User: The target is an Hpt domain-containing protein from bacteria.

Target sequence: MTEQNLPTEHHEHEAMIDWSILEMLRSLRKKDGPDPGTKLINIFISSSPALLNSMQAAIQAASPESLANAAHSMKSGSLNMGATGLGELCAKLEQIGRSGTMNEAEDLLAKINREYVAVVAAFEKKLTEN

Starting nanobody, numbered sequentially: QVQLVESGGGLVQAGGSLRLSCAASGFTFIRPYEYWYRQAPGKEREWVAAIVGPYKRAEYADSVKGRFTISRDNAKNTVYLQMNSLKPEDTAVYYCYVYEGDQYWGQGTQVTVSA

Predicted starting complex, target first:
Amino acid sequence: MTEQNLPTEHHEHEAMIDWSILEMLRSLRKKDGPDPGTKLINIFISSSPALLNSMQAAIQAASPESLANAAHSMKSGSLNMGATGLGELCAKLEQIGRSGTMNEAEDLLAKINREYVAVVAAFEKKLTEN
Amino acid sequence: QVQLVESGGGLVQAGGSLRLSCAASGFTFIRPYEYWYRQAPGKEREWVAAIVGPYKRAEYADSVKGRFTISRDNAKNTVYLQMNSLKPEDTAVYYCYVYEGDQYWGQGTQVTVSA
């Protein structure tokens, strides 16, 4: 009768994205001119896994400084792409690295990974709407 | 106070080179996304290059790829655009652009490439 902790559920998690950032980049170009948004989305998708792996490794090694550095980089990459939910979660993990309280880090990284998956799905959908 | 200041523009013959600088101050970021845009007279602004600091990557518009190189000197908090093999079509005001909680633009630097 008590509901289990189901990782999928309960709703397709939608990424918290401020699309106006990518739309502004698109609007700042001449008609038929190059659009940096597609290239930047592809960089985010291909390059962010290394930062996520660095955060996980820093937690496993109990390395607060390495954790804060990787989280800071992911925060910056996320905010520059408008992934505001992901950026906020990374900001919290950055603070955890500065404080050295690693137990909360594992739970927060799980939330970061879930938000990252949602952000990738949203960005991939955006690419097909071209 | 947050500021972006471009410099290094000028008049150059086709085939020549210029190096633009974008000095940033008042920002709290370490490895931002930084962009170069340009706007020719009577035309819409267009994207030229981006440096993606968190991932140490750079991207270019196809029209400048292979001729332009974007780079960053973190100690000087300055982004550069090295422009080689310049063409008259590269004539424009060049702007740097950064997002950090809000959008920031420099005032621009003029590049004029004569035939």
């Amino acid at each position: 009768m008590t509901e289990q902790n189901l990782p999928t559920e309960h709703h397709e998690h939608e990424a918290m994205i401020d699309w106006s950032i990518l739309e502004m980049l698109r609007s700042l170009r001449k008609k038929d001119g190059p659009d940096p948004g597609t290239k930047l989305i592809n960089i985010f998708i291909s390059s962010s896994p290394a930062l996520l792996n660095s955060m996980q490794a820093a937690i496993q090694a109990a390395s607060p400084e390495s954790l804060a550095n990787a989280a800071h980089s992911m925060k910056s990459g996320s905010l520059n792409m408008g992934a505001t939910g992901l950026g906020e979660l990374c900001a919290k993990l950055e603070q955890i690295g500065r404080s050295g309280t690693m137990n909360e880090a594992e739970d927060l990284l799980a939330k970061i990974n879930r938000e990252y998956v949602a952000v990738v799905a949203a960005f991939e959908k955006k690419l097909t709407e071209n | 106070q947050v500021q972006l200041v471009e410099s290094g523009g000028g008049l150059v013959q086709a085939g020549g080179s210029l190096r633009l600088s974008c000095a940033a101050s008042g920002f709290t970021f370490i490895r931002p996304y930084e962009y170069w845009y340009r706007q020719a007279p009577g035309k819409e602004r267009e994207w030229v290059a981006a440096i993606v600091g968190p991932y140490k990557r750079a991207e270019y518009a196809d029209s400048v790829k292979g001729r332009f190189t974007i780079s960053r000197d973190n100690a000087k908090n300055t982004v550069y655009l090295q422009m080689n093999s310049l063409k008259p079509e590269d004539t424009a005001v060049y702007y740097c652009y950064v997002y950090e909680g809000d959008q920031y633009w420099g005032q621009g630097t003029q590049v004029t490439v004569s035939a």

Advisor: All structures and binding outcomes here are computed from a model's assessment of the interface, not measured.

User: What does Y99H do?

Advisor: It leaves the ranking about level, so the starting design remains the incumbent. Either ring at this CDR3 position rests against the target's Ile21, and binder Tyr33 adds a hydrogen bond to the target's Gly77 backbone without evident benefit.

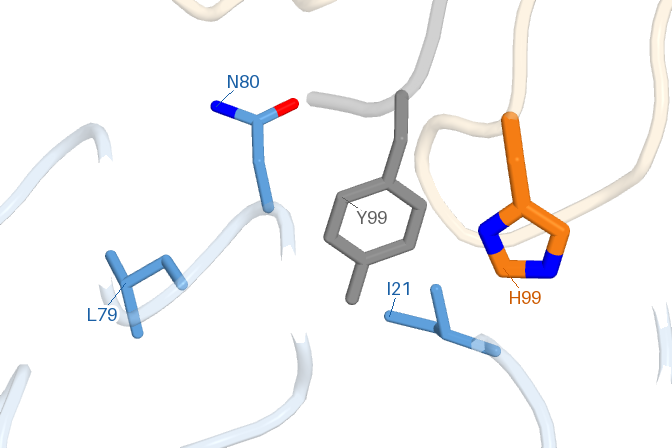
Y99H, with the old side chain gray, the new one orange, and target Ile21, Leu79 and Asn80 blue. Each close-up shows one of several predicted models, with close polar atoms joined by dashes; the text counts only contacts that most of the models share.

User: And R57K/Q103I?

Advisor: This mutant ranks far lower. In the incumbent, CDR2's Arg57 touches target Ile43 and hydrogen-bonds to Ser47, while CDR3's Gln103 meets target Met24. The mutant has no reliable modelled placement, and neither substitution can be singled out.

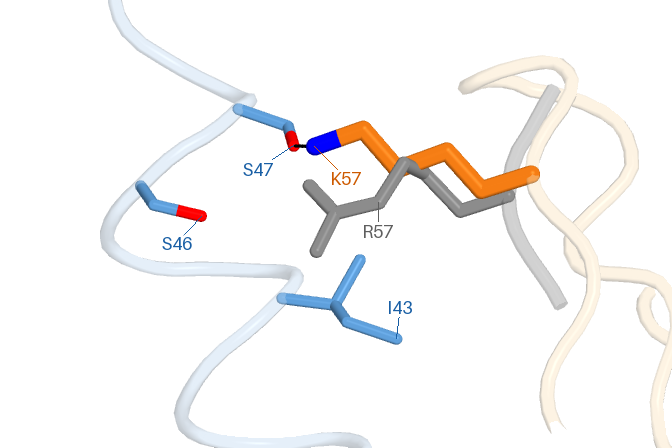
R57K beside target Ile43, Ser46 and Ser47.

User: What about Y33A?

Advisor: It is computed to be strongly unfavorable. Tyr33 in CDR1 lies against target Leu40, Asn80 and Met81. Alanine probably leaves a gap, though the resulting complex is too uncertain to confirm that.

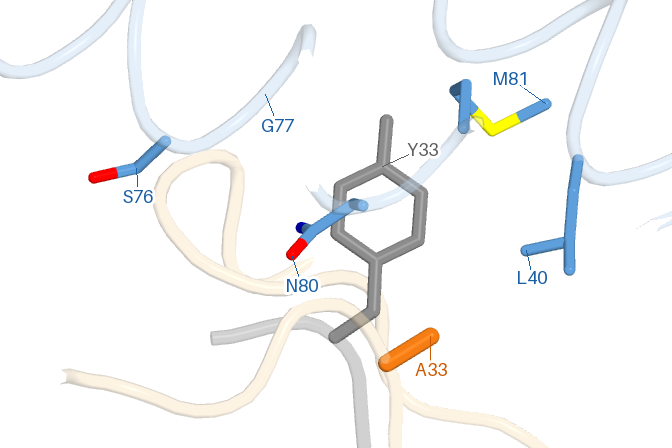
Y33A near target Leu40, Asn80 and Met81.

User: How does A50N/Q103W fare?

Advisor: It ranks much lower, with no dependable binding geometry. CDR2's Ala50 only grazes target Leu40, and binder Gln103 contacts target Met24. Both replacements are larger, so either might crowd the interface.

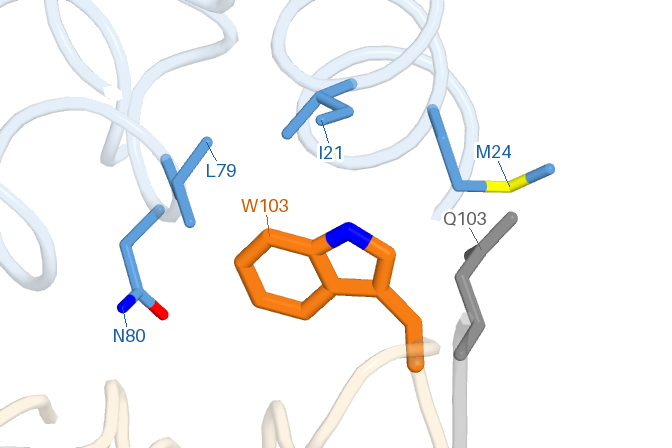
Q103W overlaid on the earlier pose, near target Ile21 and Met24.

User: What happens with Y35F?

Advisor: The substitution is computed to be highly unfavorable. CDR1's Tyr35 sits against target Leu25 and Leu40. Phenylalanine keeps the ring, yet no convincing complex emerges, and these contacts don't explain why the hydroxyl matters.

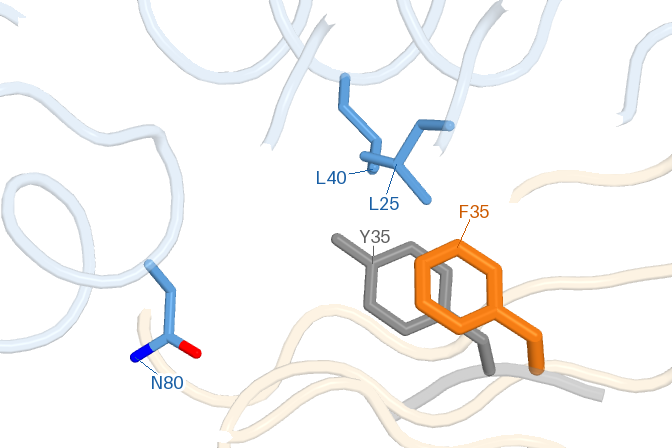
Y35F with target Leu25, Leu40 and Asn80.

User: And Y35L/P54R?

Advisor: The pair ranks far lower and cannot be placed reliably. It removes both the binder's Tyr35 ring and CDR2's rigid Pro54, which lies against target Ser76 and Gly77. Either loss could be responsible.

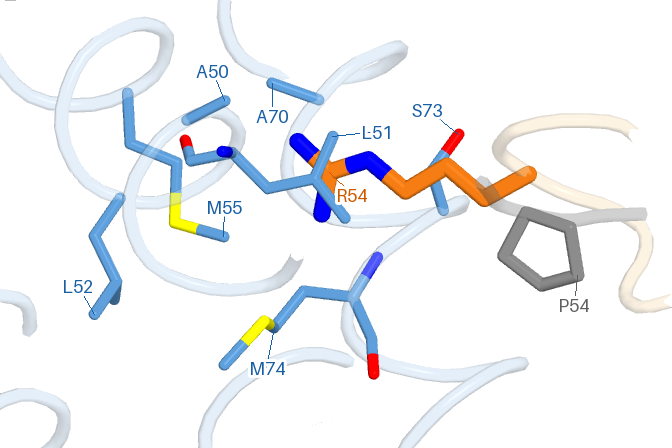
P54R superimposed on the earlier pose, with target residues including Leu51, Ser73 and Met74.

User: What about P54F alone?

Advisor: It is computed to be very unfavorable, leaving the binding geometry uncertain. Proline fits against the target's small Ser76 and Gly77, where a bulky aromatic ring may lack room.

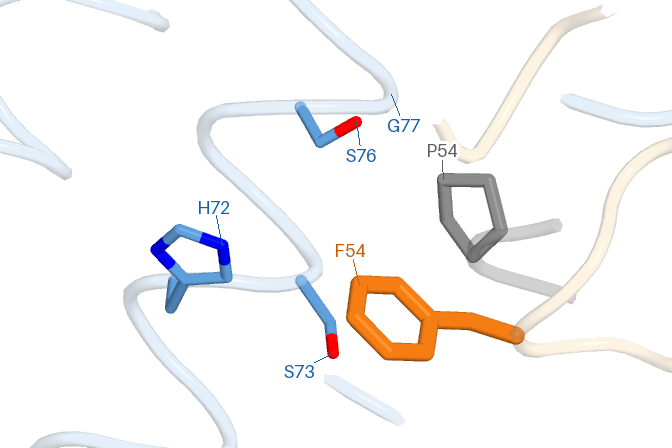
P54F laid over the earlier pose, beside target His72, Ser73, Ser76 and Gly77.

User: How does Y33N compare?

Advisor: It ranks far lower than the starting design, with no trustworthy pose. As with alanine, losing the ring's contacts with target Leu40 and Met81 may be too costly in this background.

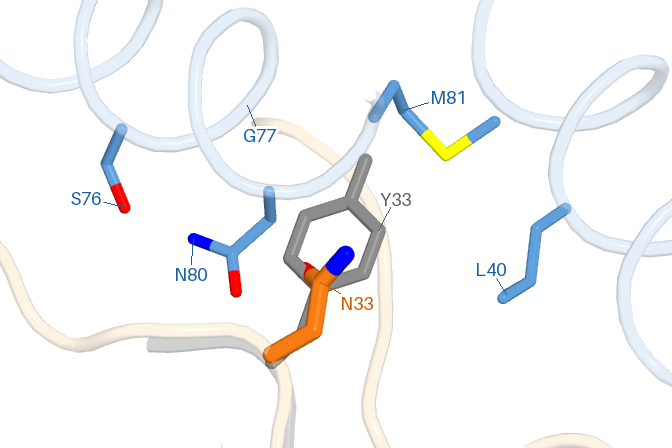
Y33N overlaid on the earlier pose, near target Leu40, Asn80 and Met81.

User: What does I30D do?

Advisor: I30D is computed to be favorable and becomes the incumbent. CDR1's Ile30 hardly reaches target His72, whereas aspartate hydrogen-bonds to it, suggesting that a polar acceptor suits this spot. Asp30's backbone also bonds to target Ser76, and binder Tyr33 to the target's Gly77 backbone.

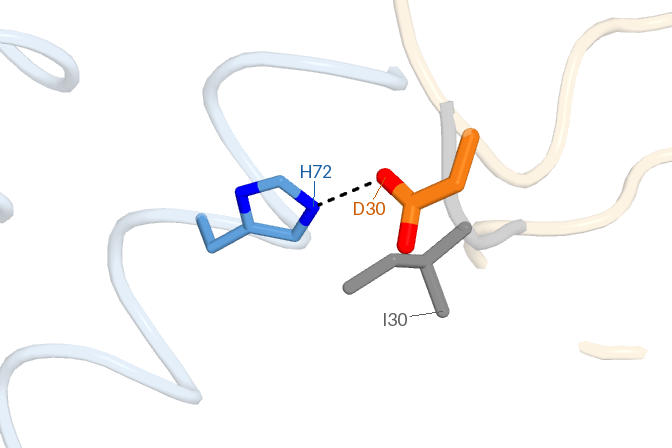
I30D next to target His72.

User: And Y97Q?

Advisor: This mutant ranks much lower. CDR3's Tyr97 covers target Leu25 and Leu28, a hydrophobic patch that polar glutamine probably serves poorly. Its new contacts can't be modelled with confidence.

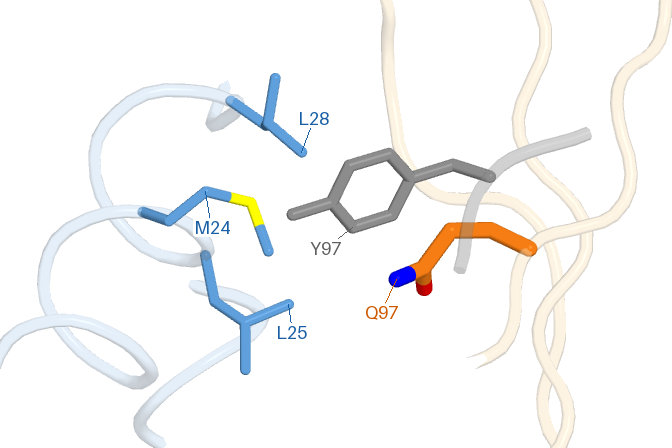
Y97Q facing target Met24, Leu25 and Leu28.

User: What about R57K alone?

Advisor: The ranking is essentially unchanged, and the incumbent stays. Lysine keeps arginine's charge and its contact with target Ile43. That casts suspicion on Q103I in the earlier pair, although the background differs.

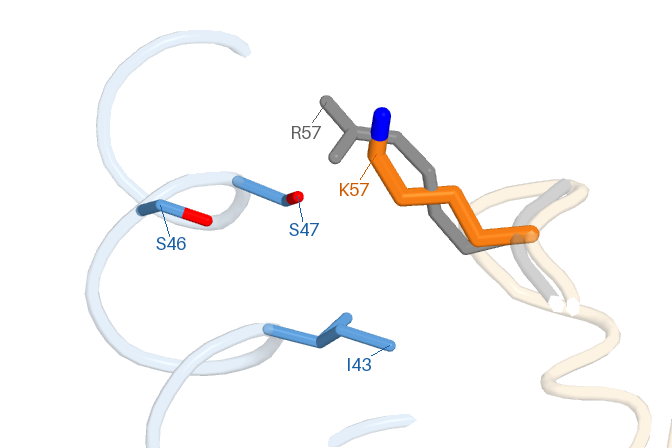
R57K alongside target Ile43, Ser46 and Ser47.

User: And Y33N/R57K?

Advisor: Together they rank higher, and both join the incumbent. Asn33 gives up tyrosine's contacts with target Leu40, Gly77 and Met81, but keeps the backbone bond to Asn80 and adds a side-chain hydrogen bond to it. Binder Arg31's backbone now bonds to that asparagine too, while Lys57 touches target Ile43 and bonds to Ser47.

Since R57K alone is neutral, amide pairing between Asn33 and the target plausibly supplies the gain. Yet Y33N ranks far lower in the starting design, so it appears to need Asp30, Lys57 or both.

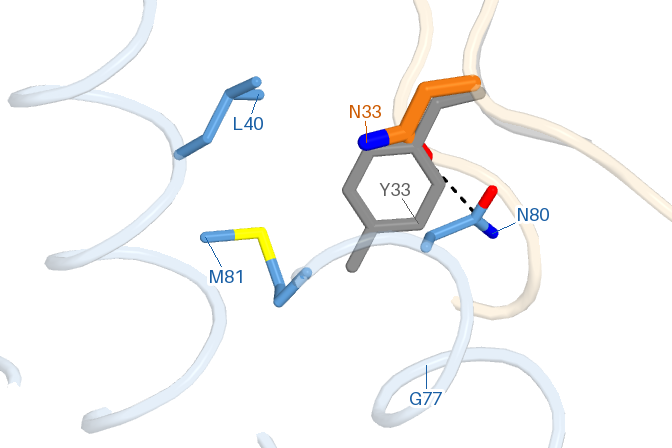
Y33N among target Leu40, Gly77, Asn80 and Met81.

User: How does K56E fare?

Advisor: It is computed to be favorable and is carried forward. Neither residue at this CDR2 position contacts the target steadily, so the effect may be indirect, through charge or loop shape. Binder Phe29 gains contact with target Ser76 and binder Gly53's backbone bonds to target Asn80, while binder Tyr55 loses its bond to target Ser48.

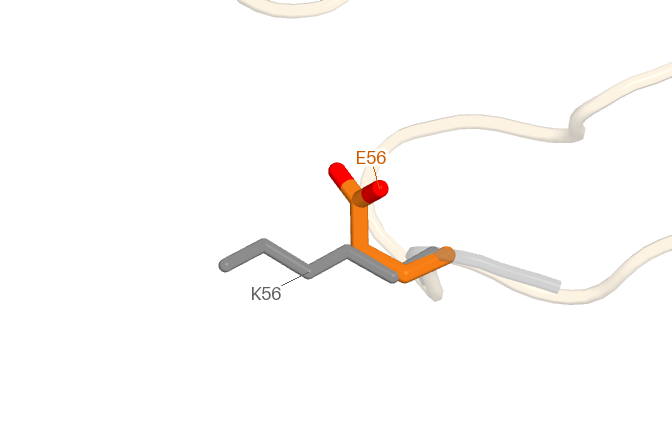
K56E, with no target residue near enough to draw.

User: What about G53N/K57L?

Advisor: That combination ranks far lower, and the binder shifts. Asn53 retains the backbone bond to target Asn80, but Leu57 trades target Ile43 and Ser47 for Lys39. Binder Asp30 loses its bond to target Ser76, and binder Asn33 switches from target Asn80's side chain to its backbone. Either substitution could cause the displacement.

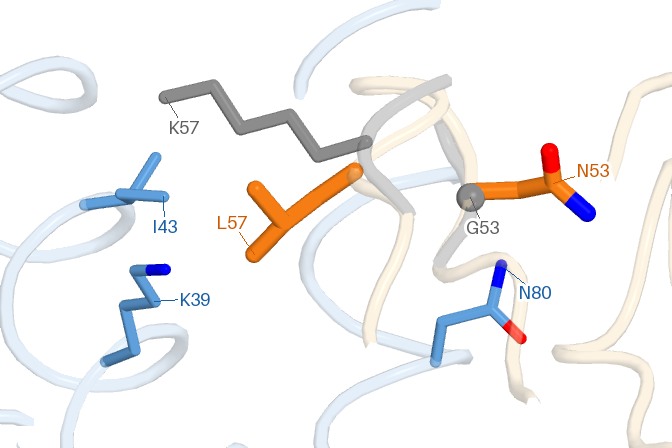
G53N/K57L with the old binder laid onto the new pose, near target Lys39, Ile43 and Asn80.

User: And P32L?

Advisor: It ranks lower. Both residues merely brush target Asn80, but binder Phe29 loses target Ser76, Leu79 and Asn80 as binder Arg31 picks up target His72 and Ser76. Proline may therefore help by shaping CDR1.

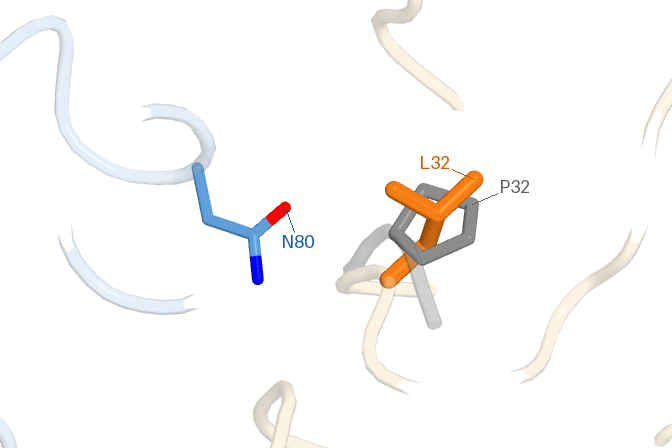
P32L near target Asn80.

User: What does Y55G do?

Advisor: It is computed to be strongly unfavorable. CDR2's Tyr55 rests on target Ile43 and Ser47, whereas glycine makes no lasting contact and may loosen the loop. New contacts from CDR3 apparently don't compensate.

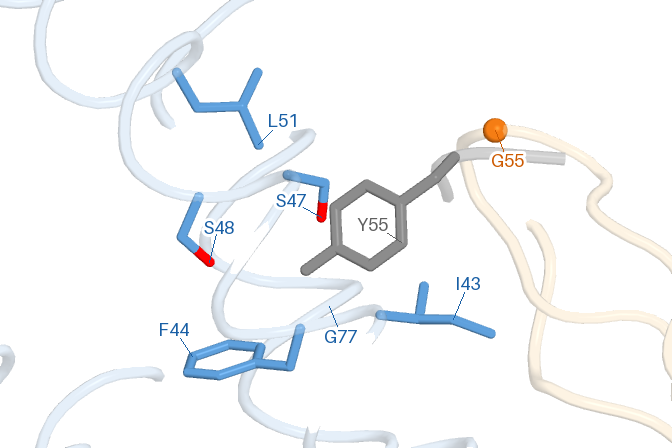
Y55G with target residues including Ile43, Phe44 and Ser47.

User: How about R31M?

Advisor: The mutant ranks about even with the incumbent and isn't kept. Both residues bond to target Asn80 through their backbone, which probably explains the tolerance.

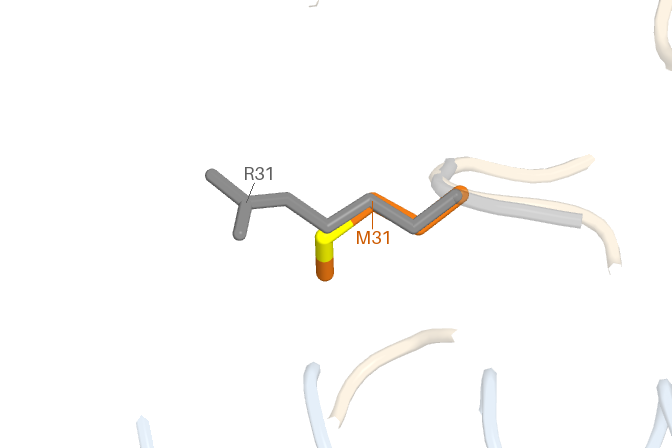
R31M, with no target residue within drawing distance.

User: And P54Y?

Advisor: P54Y ranks lower. Proline contacts target Ser73, Ser76 and Gly77, while tyrosine meets His72 and Ser73. Binder Asn33 also loses a hydrogen bond to target Asn80. As with phenylalanine, bulk seems to disturb a close fit.

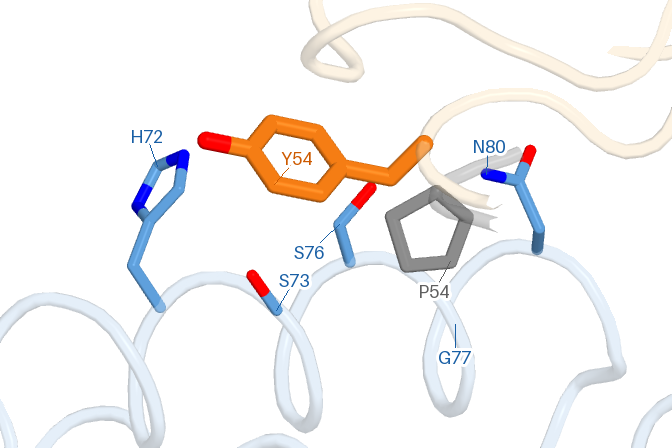
P54Y beside target His72, Ser73, Ser76, Gly77 and Asn80.

User: Which design ranks highest overall, and what does this target want?

Advisor: The I30D/Y33N/K56E/R57K mutant ranks highest, far above the start, with a confidently predicted interface.

Its sequence: QVQLVESGGGLVQAGGSLRLSCAASGFTFDRPNEYWYRQAPGKEREWVAAIVGPYEKAEYADSVKGRFTISRDNAKNTVYLQMNSLKPEDTAVYYCYVYEGDQYWGQGTQVTVSA

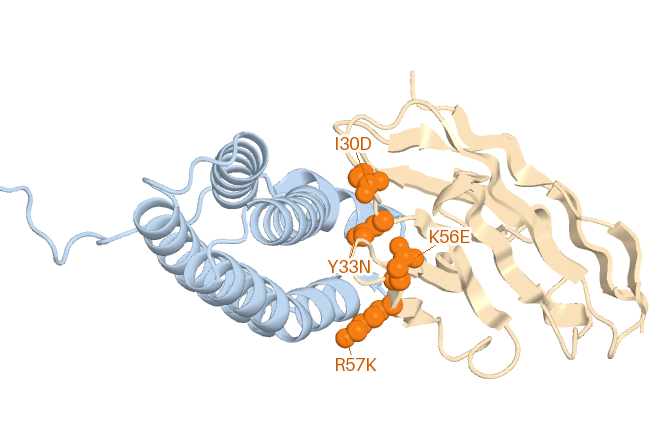
The final complex, target pale blue and binder pale orange, with side chains that differ from the start as orange spheres.

The predictions favor a hydrogen-bond network around target His72, Ser76 and Asn80. The binder supplies it through Asp30, Asn33 and the backbone at 31 and 53, though Asn33 is favored only where tested alongside Asp30 and Lys57. Glutamate is preferred to lysine at 56, despite making no steady contact.

They also favor keeping binder tyrosines at 35 and 97 against the target's Leu25, Leu28 and Leu40 patch, and at 55 against target Ile43 and Ser47, with a long, basic side chain at 57. The modelled interface also uses framework residues, including Trp47 and a salt bridge from binder Glu46 to target Lys30, which no mutant tests.

Binder positions 31 and 99 tolerate the substitutions tried. The predictions disfavor bulk at 54, leucine in place of Pro32, and removing the rings at 55 and 97 or even Tyr35's hydroxyl. Substitutions at 50, 53 and 103 appear only in unfavorable pairs, so their individual effects remain unresolved.